The target was the HTH-type transcriptional repressor AseR.

Target sequence: MQPVTFFKALSDPTRLKLIIEISAHDCICVCDLIEKLEQPQPTISRHLSHLRKAGLVTSERKGTWMWYAIAPDLPQWCAETISHIELKDV

Starting minibinder sequence: RDAAYRLYARKYQSLVNELASVASGGSPSEVPAKIGRNAKRLIFYNITAKELAGLSDGEEISEDDQ

Backbone model:
């Protein structure tokens, strides 16, 4: 993970809320993310695409829905940094 | 090109580069301690610059303006 790529991925309130929610679960359905953030599906999908392309999350299709999890190969310093971000900091 | 936009774009890129330098300089374990106060600043500079440029949610500020 290039450090610049990581910090740019965190520089949006929707992306931060998404990463916090995803980090709280083993995996989570995109439908639940849309419901929890109360934002339009196209908006959520664009931010999830950014997080996935940046290497912060992975996606897997399970039946009808896409499911997201924190990337298992995320560098330890990235994972530790995310764990220090709280919703109050968004 | 608005001077206010350039100011916030430069603040955004400068903060990104500062945090990236900590990670690259062999001190990545210091990043978690810094992120709580800097996450708000990253968001503020980025979003403010995007609003001044009239960019939508899915667009990013230009590297040439940072």
């Amino acid at each position: 993970m290039q450090p610049v790529t990581f910090f740019k991925a965190l520089s949006d309130p929707t992306r931060l809320k998404l990463i916090i929610e995803i980090s709280a679960h083993d995996c989570i359905c995109v439908c639940d993310l849309i419901e929890k953030l109360e934002q339009p599906q196209p908006t959520i999908s664009r931010h999830l695409s950014h997080l996935r392309k940046a290497g912060l999350v992975t996606s897997e299709r399970k039946g009808t829905w896409m499911w997201y999890a924190i990337a298992p190969d995320l560098p330890q310093w990235c994972a530790e940094t995310i764990s220090h971000i709280e919703l109050k900091d968004v | 090109r608005d001077a206010a936009y350039r100011l916030y774009a430069r603040k955004y890129q400068s903060l990104v580069n500062e945090l990236a330098s900590v990670a690259s300089g062999g001190s990545p374990s210091e990043v978690p301690a810094k992120i709580g106060r800097n996450a708000k600043r990253l968001i503020f500079y980025n979003i403010t610059a995007k609003e001044l440029a009239g960019l939508s949610d899915g667009e990013e500020i230009s590297e040439d303006d940072q």

All structures and binding effects described here were computed, not measured.

## Candidate 1: position 32

The starting design served as the parent, the best design so far. This candidate put alanine in place of its Pro32, which lay in helix 2 against target Glu80, Thr81 and His84. Predicted binding dropped sharply.

Ala32 reached only His84, and binder Pro28 and Val31 both lost target Trp77. New hydrogen bonds elsewhere did not compensate. Proline's rigid ring probably helped seat this end of the helix.

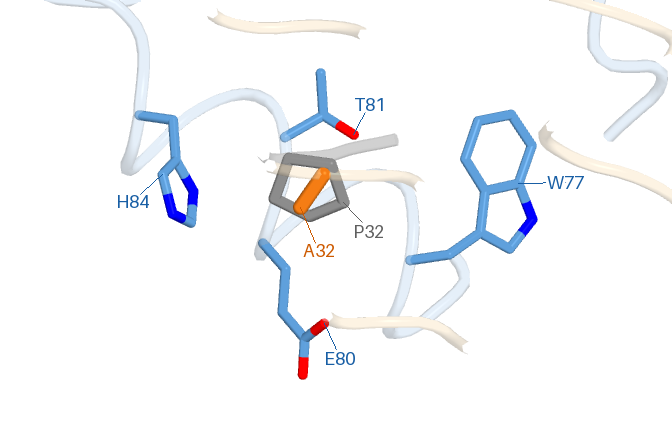
Alanine (orange) in place of Pro32 (gray), with target Trp77, Glu80, Thr81 and His84 (blue). Only one of the repeated predictions is pictured each time, with dashes for its possible hydrogen bonds; the text goes by what most predictions agree on, which may be fewer bonds.

## Candidate 2: position 19

Phenylalanine went in place of Leu19, a helix 1 residue resting on target Phe7. With this substitution, the binder was expected to bind far worse.

No reliable bound structure emerged. A rigid aromatic ring may have been too bulky for the space leucine filled.

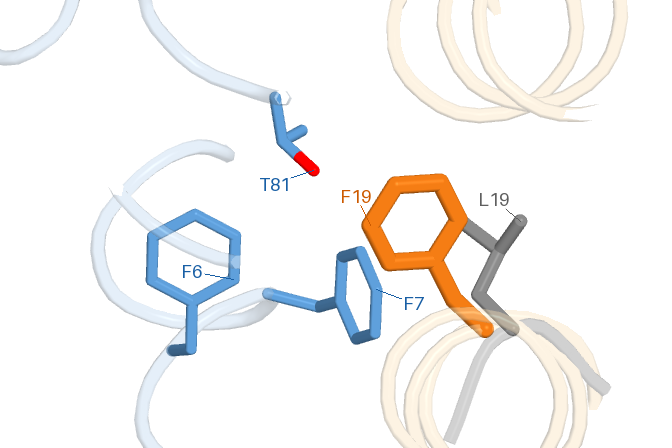
Phenylalanine in place of Leu19, overlaid on the parent's pose near target Phe6, Phe7 and Thr81.

## Candidate 3: positions 16 and 63

This candidate had tyrosine in place of Val16 and leucine in place of Glu63. Val16, in helix 1, had touched target Val4 and Lys8, while Glu63, in the binder's tail, formed a salt bridge with that lysine. Incorporating both greatly reduced computed affinity.

The binder's placement became uncertain. Crowding at position 16 or loss of the charge pair could have been responsible.

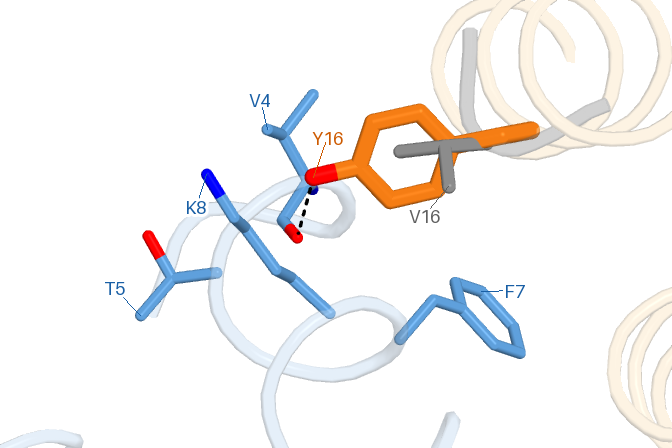
Tyrosine in place of Val16, near target Val4, Thr5, Phe7 and Lys8.

## Candidate 4: positions 20 and 32

Phenylalanine in place of Ala20 came with threonine in place of Pro32. Ala20, in helix 1, had sat against target Pro3 and Val4, and Pro32 against target Glu80, Thr81 and His84. The prediction flagged a large affinity loss.

The complex could not be modelled with confidence. Alanine's site may have lacked room for a ring, although removing Pro32 had already been costly alone.

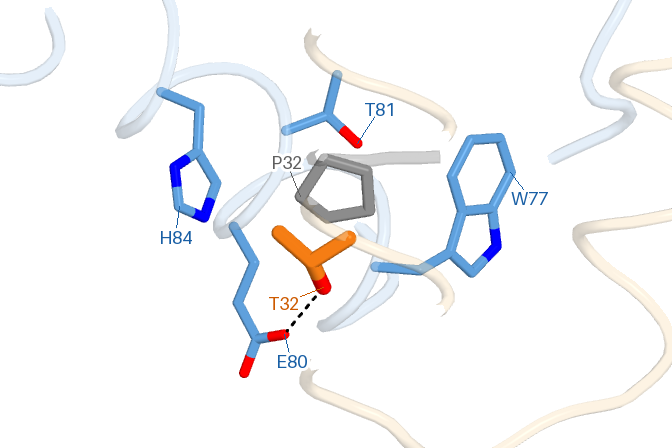
Threonine in place of Pro32, beside target Trp77, Glu80, Thr81 and His84.

## Candidate 5: position 12

Valine went in place of Tyr12, which leaned from helix 1 onto target Ser11. Were it adopted, the model indicated, the target would be held much more weakly.

No dependable pose was found. Valine, being short and branched near the backbone, probably could not match tyrosine's reach.

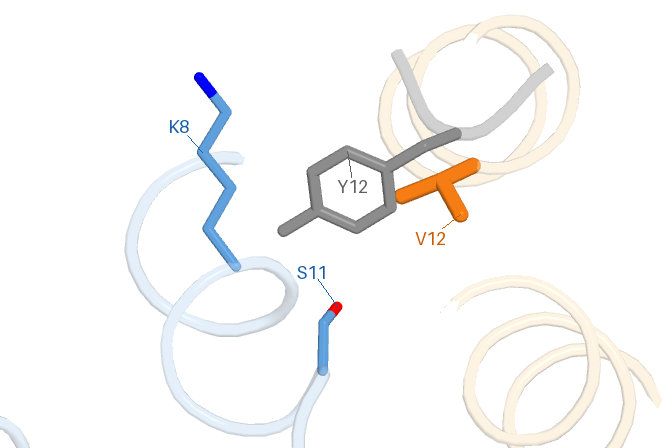
Valine in place of Tyr12, with target Lys8 and Ser11.

## Candidate 6: positions 28 and 43

Helix 2 received valine in place of Pro28 and tyrosine in place of Ile43. The proline had touched target Trp77, and the isoleucine target Ser11, Asp12, Pro13 and Leu16. When the pair was tried, modelled binding fell steeply.

Val28 still met Trp77, but Tyr43 kept only Pro13. The binder shifted, and its Val16, Val31 and Pro32 each lost some packing. A poorly fitting tyrosine was a plausible cause, though neither substitution was tested alone.

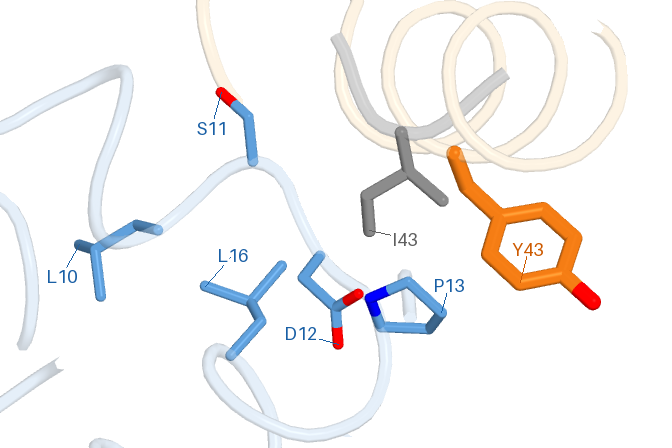
Tyrosine in place of Ile43, with target Leu10, Ser11, Asp12, Pro13 and Leu16.

## Candidate 7: positions 31 and 43

Aspartate in place of Val31 was paired with asparagine in place of Ile43. From helix 2, Val31 had contacted target Phe7, Trp77 and Thr81, while Ile43 covered the patch around target Pro13. With both in place, the binder was predicted to bind far worse.

Its position on the target was unresolved. Both substitutions put polar groups on largely nonpolar surfaces, where shedding their water would probably be costly.

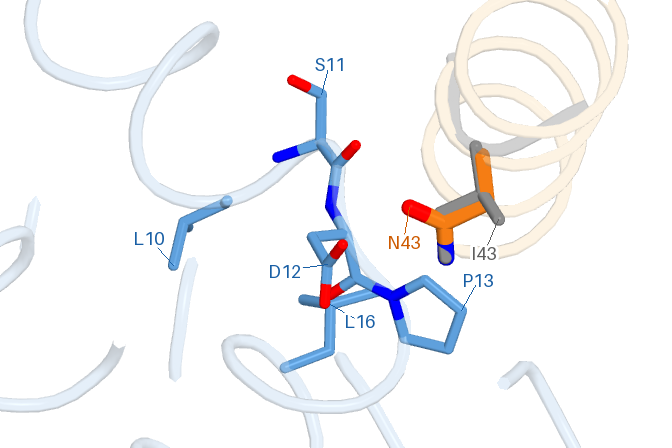
Asparagine in place of Ile43, near target Ser11, Asp12, Pro13 and Leu16.

## Candidate 8: positions 19 and 46

Valine went in place of Leu19, and threonine in place of Asn46. Leu19 had met target Phe7, while Asn46, in helix 2, lay against target Ser11 and hydrogen-bonded to its backbone. Incorporating the two cut predicted affinity severely.

The model gave no trustworthy arrangement. Both replacements have less reach and may have fallen short of their partners.

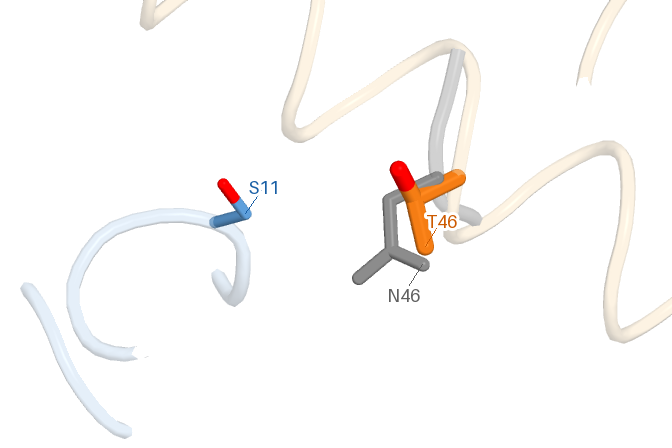
Threonine in place of Asn46, overlaid on the parent's pose beside target Ser11.

## Candidate 9: position 35

This candidate had valine in place of Ile35, a helix 2 residue nestled among target Phe7, Thr81, His84 and Ile85. The substitution was flagged for a large loss of computed affinity.

No convincing complex resulted. Valine is only one carbon smaller, which suggested that this hydrophobic pocket needed to be well filled.

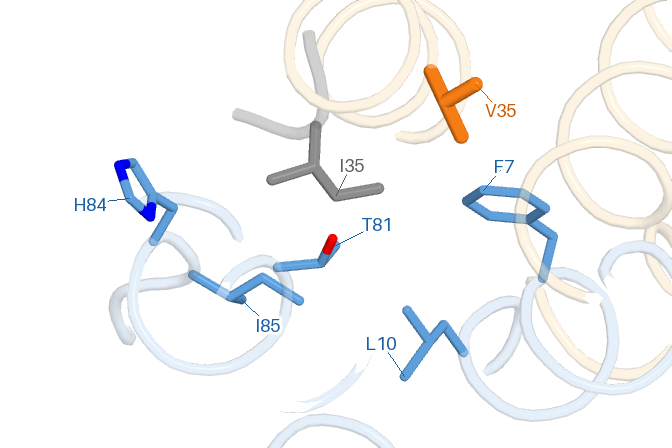
Valine in place of Ile35, overlaid on the parent's pose among target Phe7, Leu10, Thr81, His84 and Ile85.

## Candidate 10: position 40

Tyrosine went in place of Lys40, which extended from helix 2 to target Asp89. If it were adopted, the predicted hold on the target would be far weaker.

The new contacts could not be established. A flexible, positive side chain may have suited the acidic neighbour better than a neutral ring.

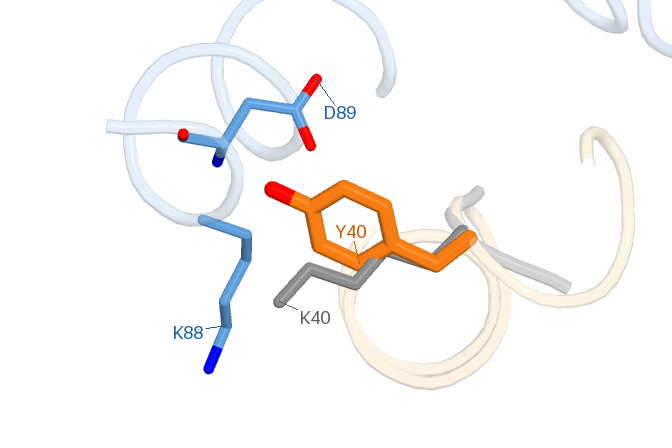
Tyrosine in place of Lys40, near target Lys88 and Asp89.

## Candidate 11: positions 12 and 46

Phenylalanine was tried in place of both Tyr12 and Asn46. Each had touched target Ser11, with Asn46 also bonding to its backbone. Binding dropped heavily, according to the model.

The binding mode was left in doubt. Phenylalanine's side chain could not replace asparagine's hydrogen bond, and tyrosine's missing hydroxyl may also have mattered.

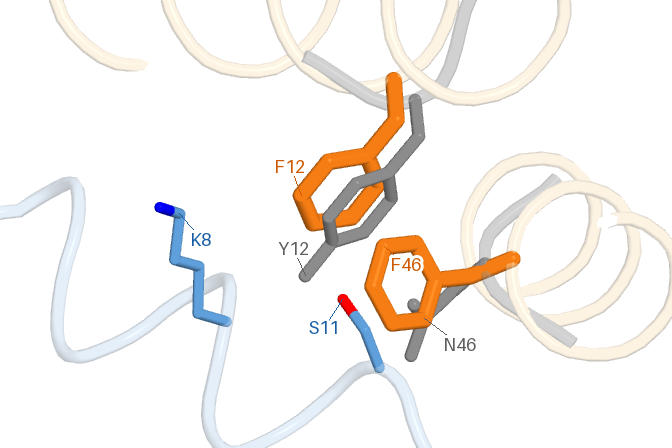
Phenylalanine in place of Tyr12 and Asn46, overlaid on the parent's pose around target Ser11.

## Candidate 12: positions 36 and 47

Helix 2 took lysine in place of Gly36 and glutamine in place of Ile47. Gly36 had only grazed target Asp89, and Ile47 had rested on target Pro13. With these in place, the binder was expected to bind better, and it became the parent.

Lys36 formed a salt bridge with Asp89 and a hydrogen bond to the backbone of target His84, lying against both. Gln47 kept Pro13. Binder Lys40 gained target Val90, while Ile35 lost target His84 and Ile43 lost target Ser11. The new lysine's contacts offered the likeliest explanation, but its effect was not isolated.

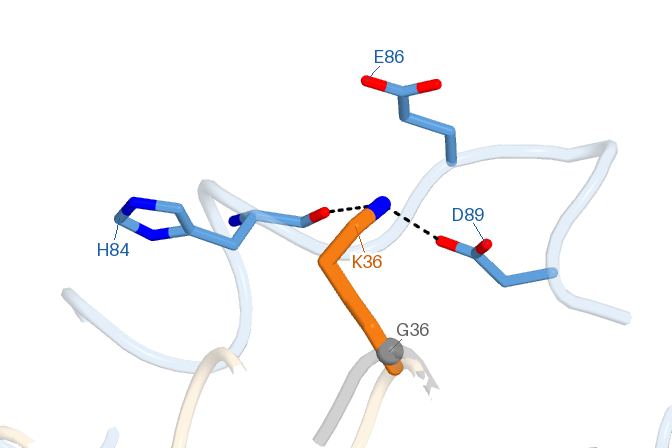
Lysine in place of Gly36, with target His84, Glu86 and Asp89.

## Candidate 13: position 13

Phenylalanine went in place of Gln13, a helix 1 residue hydrogen-bonded to target Lys8. Incorporating it raised predicted affinity, and it was carried forward in the new parent.

Phe13 lay against Lys8, which binder Val16 no longer touched. Covering the lysine's hydrocarbon stem may have been worth more than a hydrogen bond that competed with water.

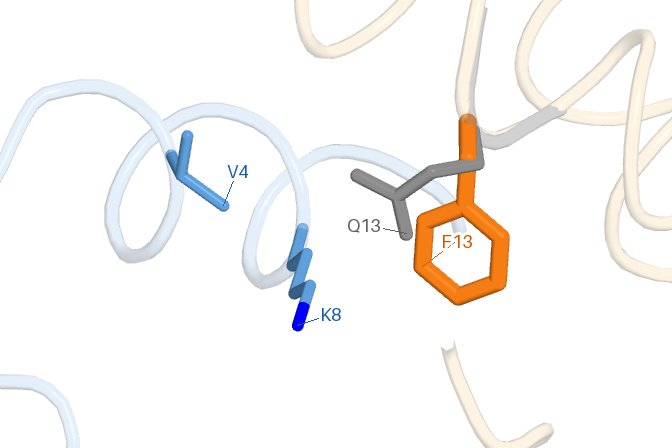
Phenylalanine in place of Gln13, beside target Val4 and Lys8.

## Candidate 14: positions 2 and 35

Serine in place of Asp2 accompanied phenylalanine in place of Ile35. Asp2, near the binder's amino terminus, had no lasting target contact, while Ile35 touched target Phe7, Thr81 and Ile85. The prediction flagged an affinity gain, and both substitutions passed into the parent.

Ser2 likewise found no stable partner. Phe35 kept isoleucine's contacts and added target Leu10 and Leu16. Neighbouring binder residues gave up some packing, while binder Glu60 gained a salt bridge to target Arg15. Fuller occupation of the pocket would fit both this result and the loss with valine, though Ser2 may have contributed.

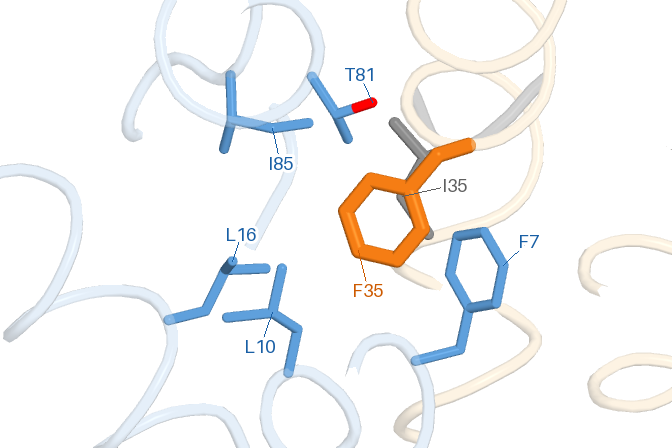
Phenylalanine in place of Ile35, among target Phe7, Leu10, Leu16, Thr81 and Ile85.

## Candidate 15: positions 12 and 39

Isoleucine went in place of Tyr12, and methionine in place of Ala39. In this parent Tyr12 touched and hydrogen-bonded to target Ser11, while Ala39, in helix 2, just brushed target Leu16 and Asp89. Were both adopted, the target would be held far more weakly, by the model's estimate, so the parent was kept.

Met39 reached Leu16, but Ile12 scarcely met Ser11. The binder moved, gaining some contacts but separating its Val16, Pro28 and Val31 from target Val4, Trp77 and Phe7, respectively. Losing tyrosine fitted the earlier results at position 12, although methionine could also have displaced the helix.

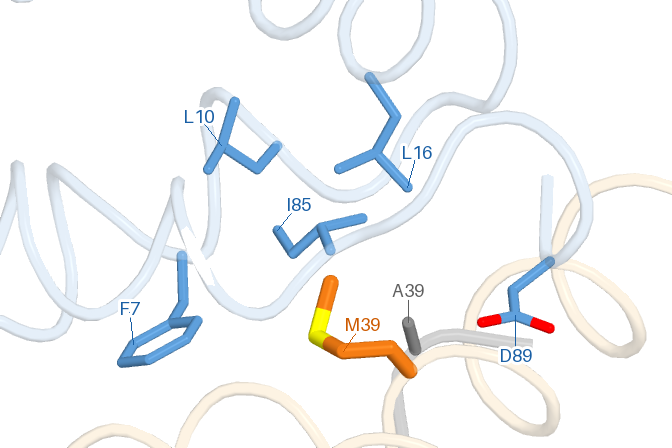
Methionine in place of Ala39, near target Phe7, Leu10, Leu16, Ile85 and Asp89.

## Candidate 16: position 25

Serine was tried in place of Gly25, which sat in the loop between the helices without consistently touching the target. Modelled binding held about steady, and the parent stayed.

Ser25 made no persistent contact either, probably explaining the indifference.

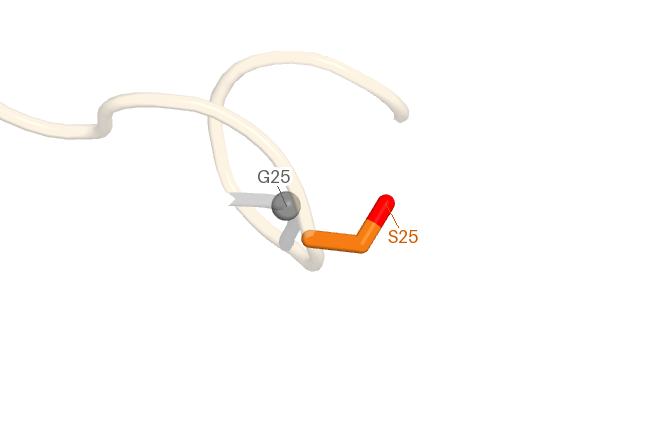
Serine in place of Gly25, with no target residue near enough to show.

## Candidate 17: position 40

Tyrosine again went in place of Lys40, which now touched target Asp89 and Val90 and hydrogen-bonded to the backbone of target Lys88. With tyrosine present, the binder was predicted to bind about as well, and the substitution was not kept.

Tyr40 only skimmed Asp89, and contacts elsewhere lapsed, including binder Glu60's salt bridge. These losses did not explain the neutral result. Perhaps the substitutions accumulated since candidate 10 had made the interface less dependent on Lys40.

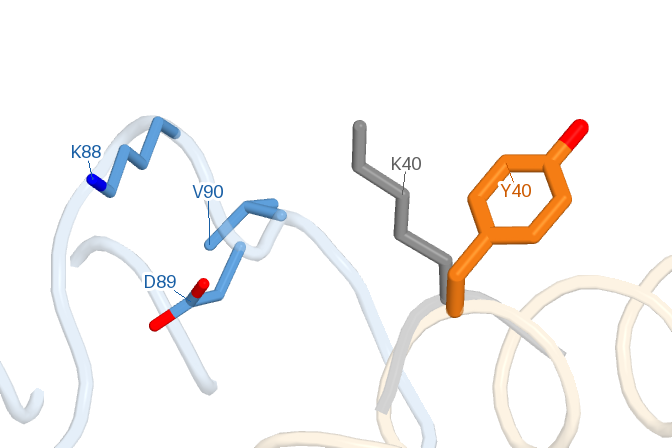
Tyrosine in place of Lys40, with target Lys88, Asp89 and Val90.

## What the predictions favored

Candidate 14 was the best design overall, with a confidently modelled interface and far better predicted binding than the start. It carried serine in place of Asp2, phenylalanine in place of both Gln13 and Ile35, lysine in place of Gly36 and glutamine in place of Ile47.

Final sequence: RSAAYRLYARKYFSLVNELASVASGGSPSEVPAKFKRNAKRLIFYNQTAKELAGLSDGEEISEDDQ

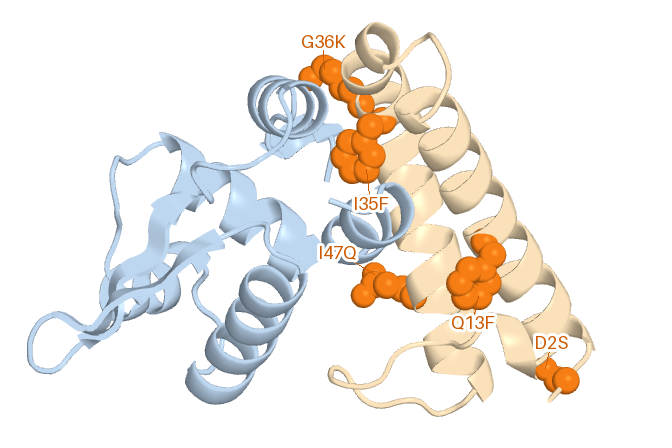
The final complex, with the target pale blue, the binder pale orange and the substituted side chains as orange spheres.

The predictions favored a closely fitted hydrophobic surface around target Phe7 and Trp77, supplied by binder Leu19, Ala23, Pro28, Val31 and a large Phe35, flanked by compact Val16, Ala20 and Pro32. Phenylalanine was also preferred at binder position 13, although its contact with target Lys8 was not evident in the final model.

Around that core, they favored binder Tyr12 and Asn46 hydrogen-bonding to target Ser11, aliphatic Ile43 beside target Pro13, and positive Lys36 facing target Glu86 and Asp89. In the binder's acidic tail, Asp57 and Glu60 paired with target Arg46 and Arg15, though neither was varied.

The clearest changes to avoid were shrinking binder Tyr12 or residue 35, removing Pro32 and enlarging Leu19. Paired substitutions also argued, less directly, against aromatic rings at positions 16, 20 and 43, polar side chains at 31 and 43, and replacing Asn46. Tyrosine at position 40 was tolerated only once the rest of the predicted interface had improved.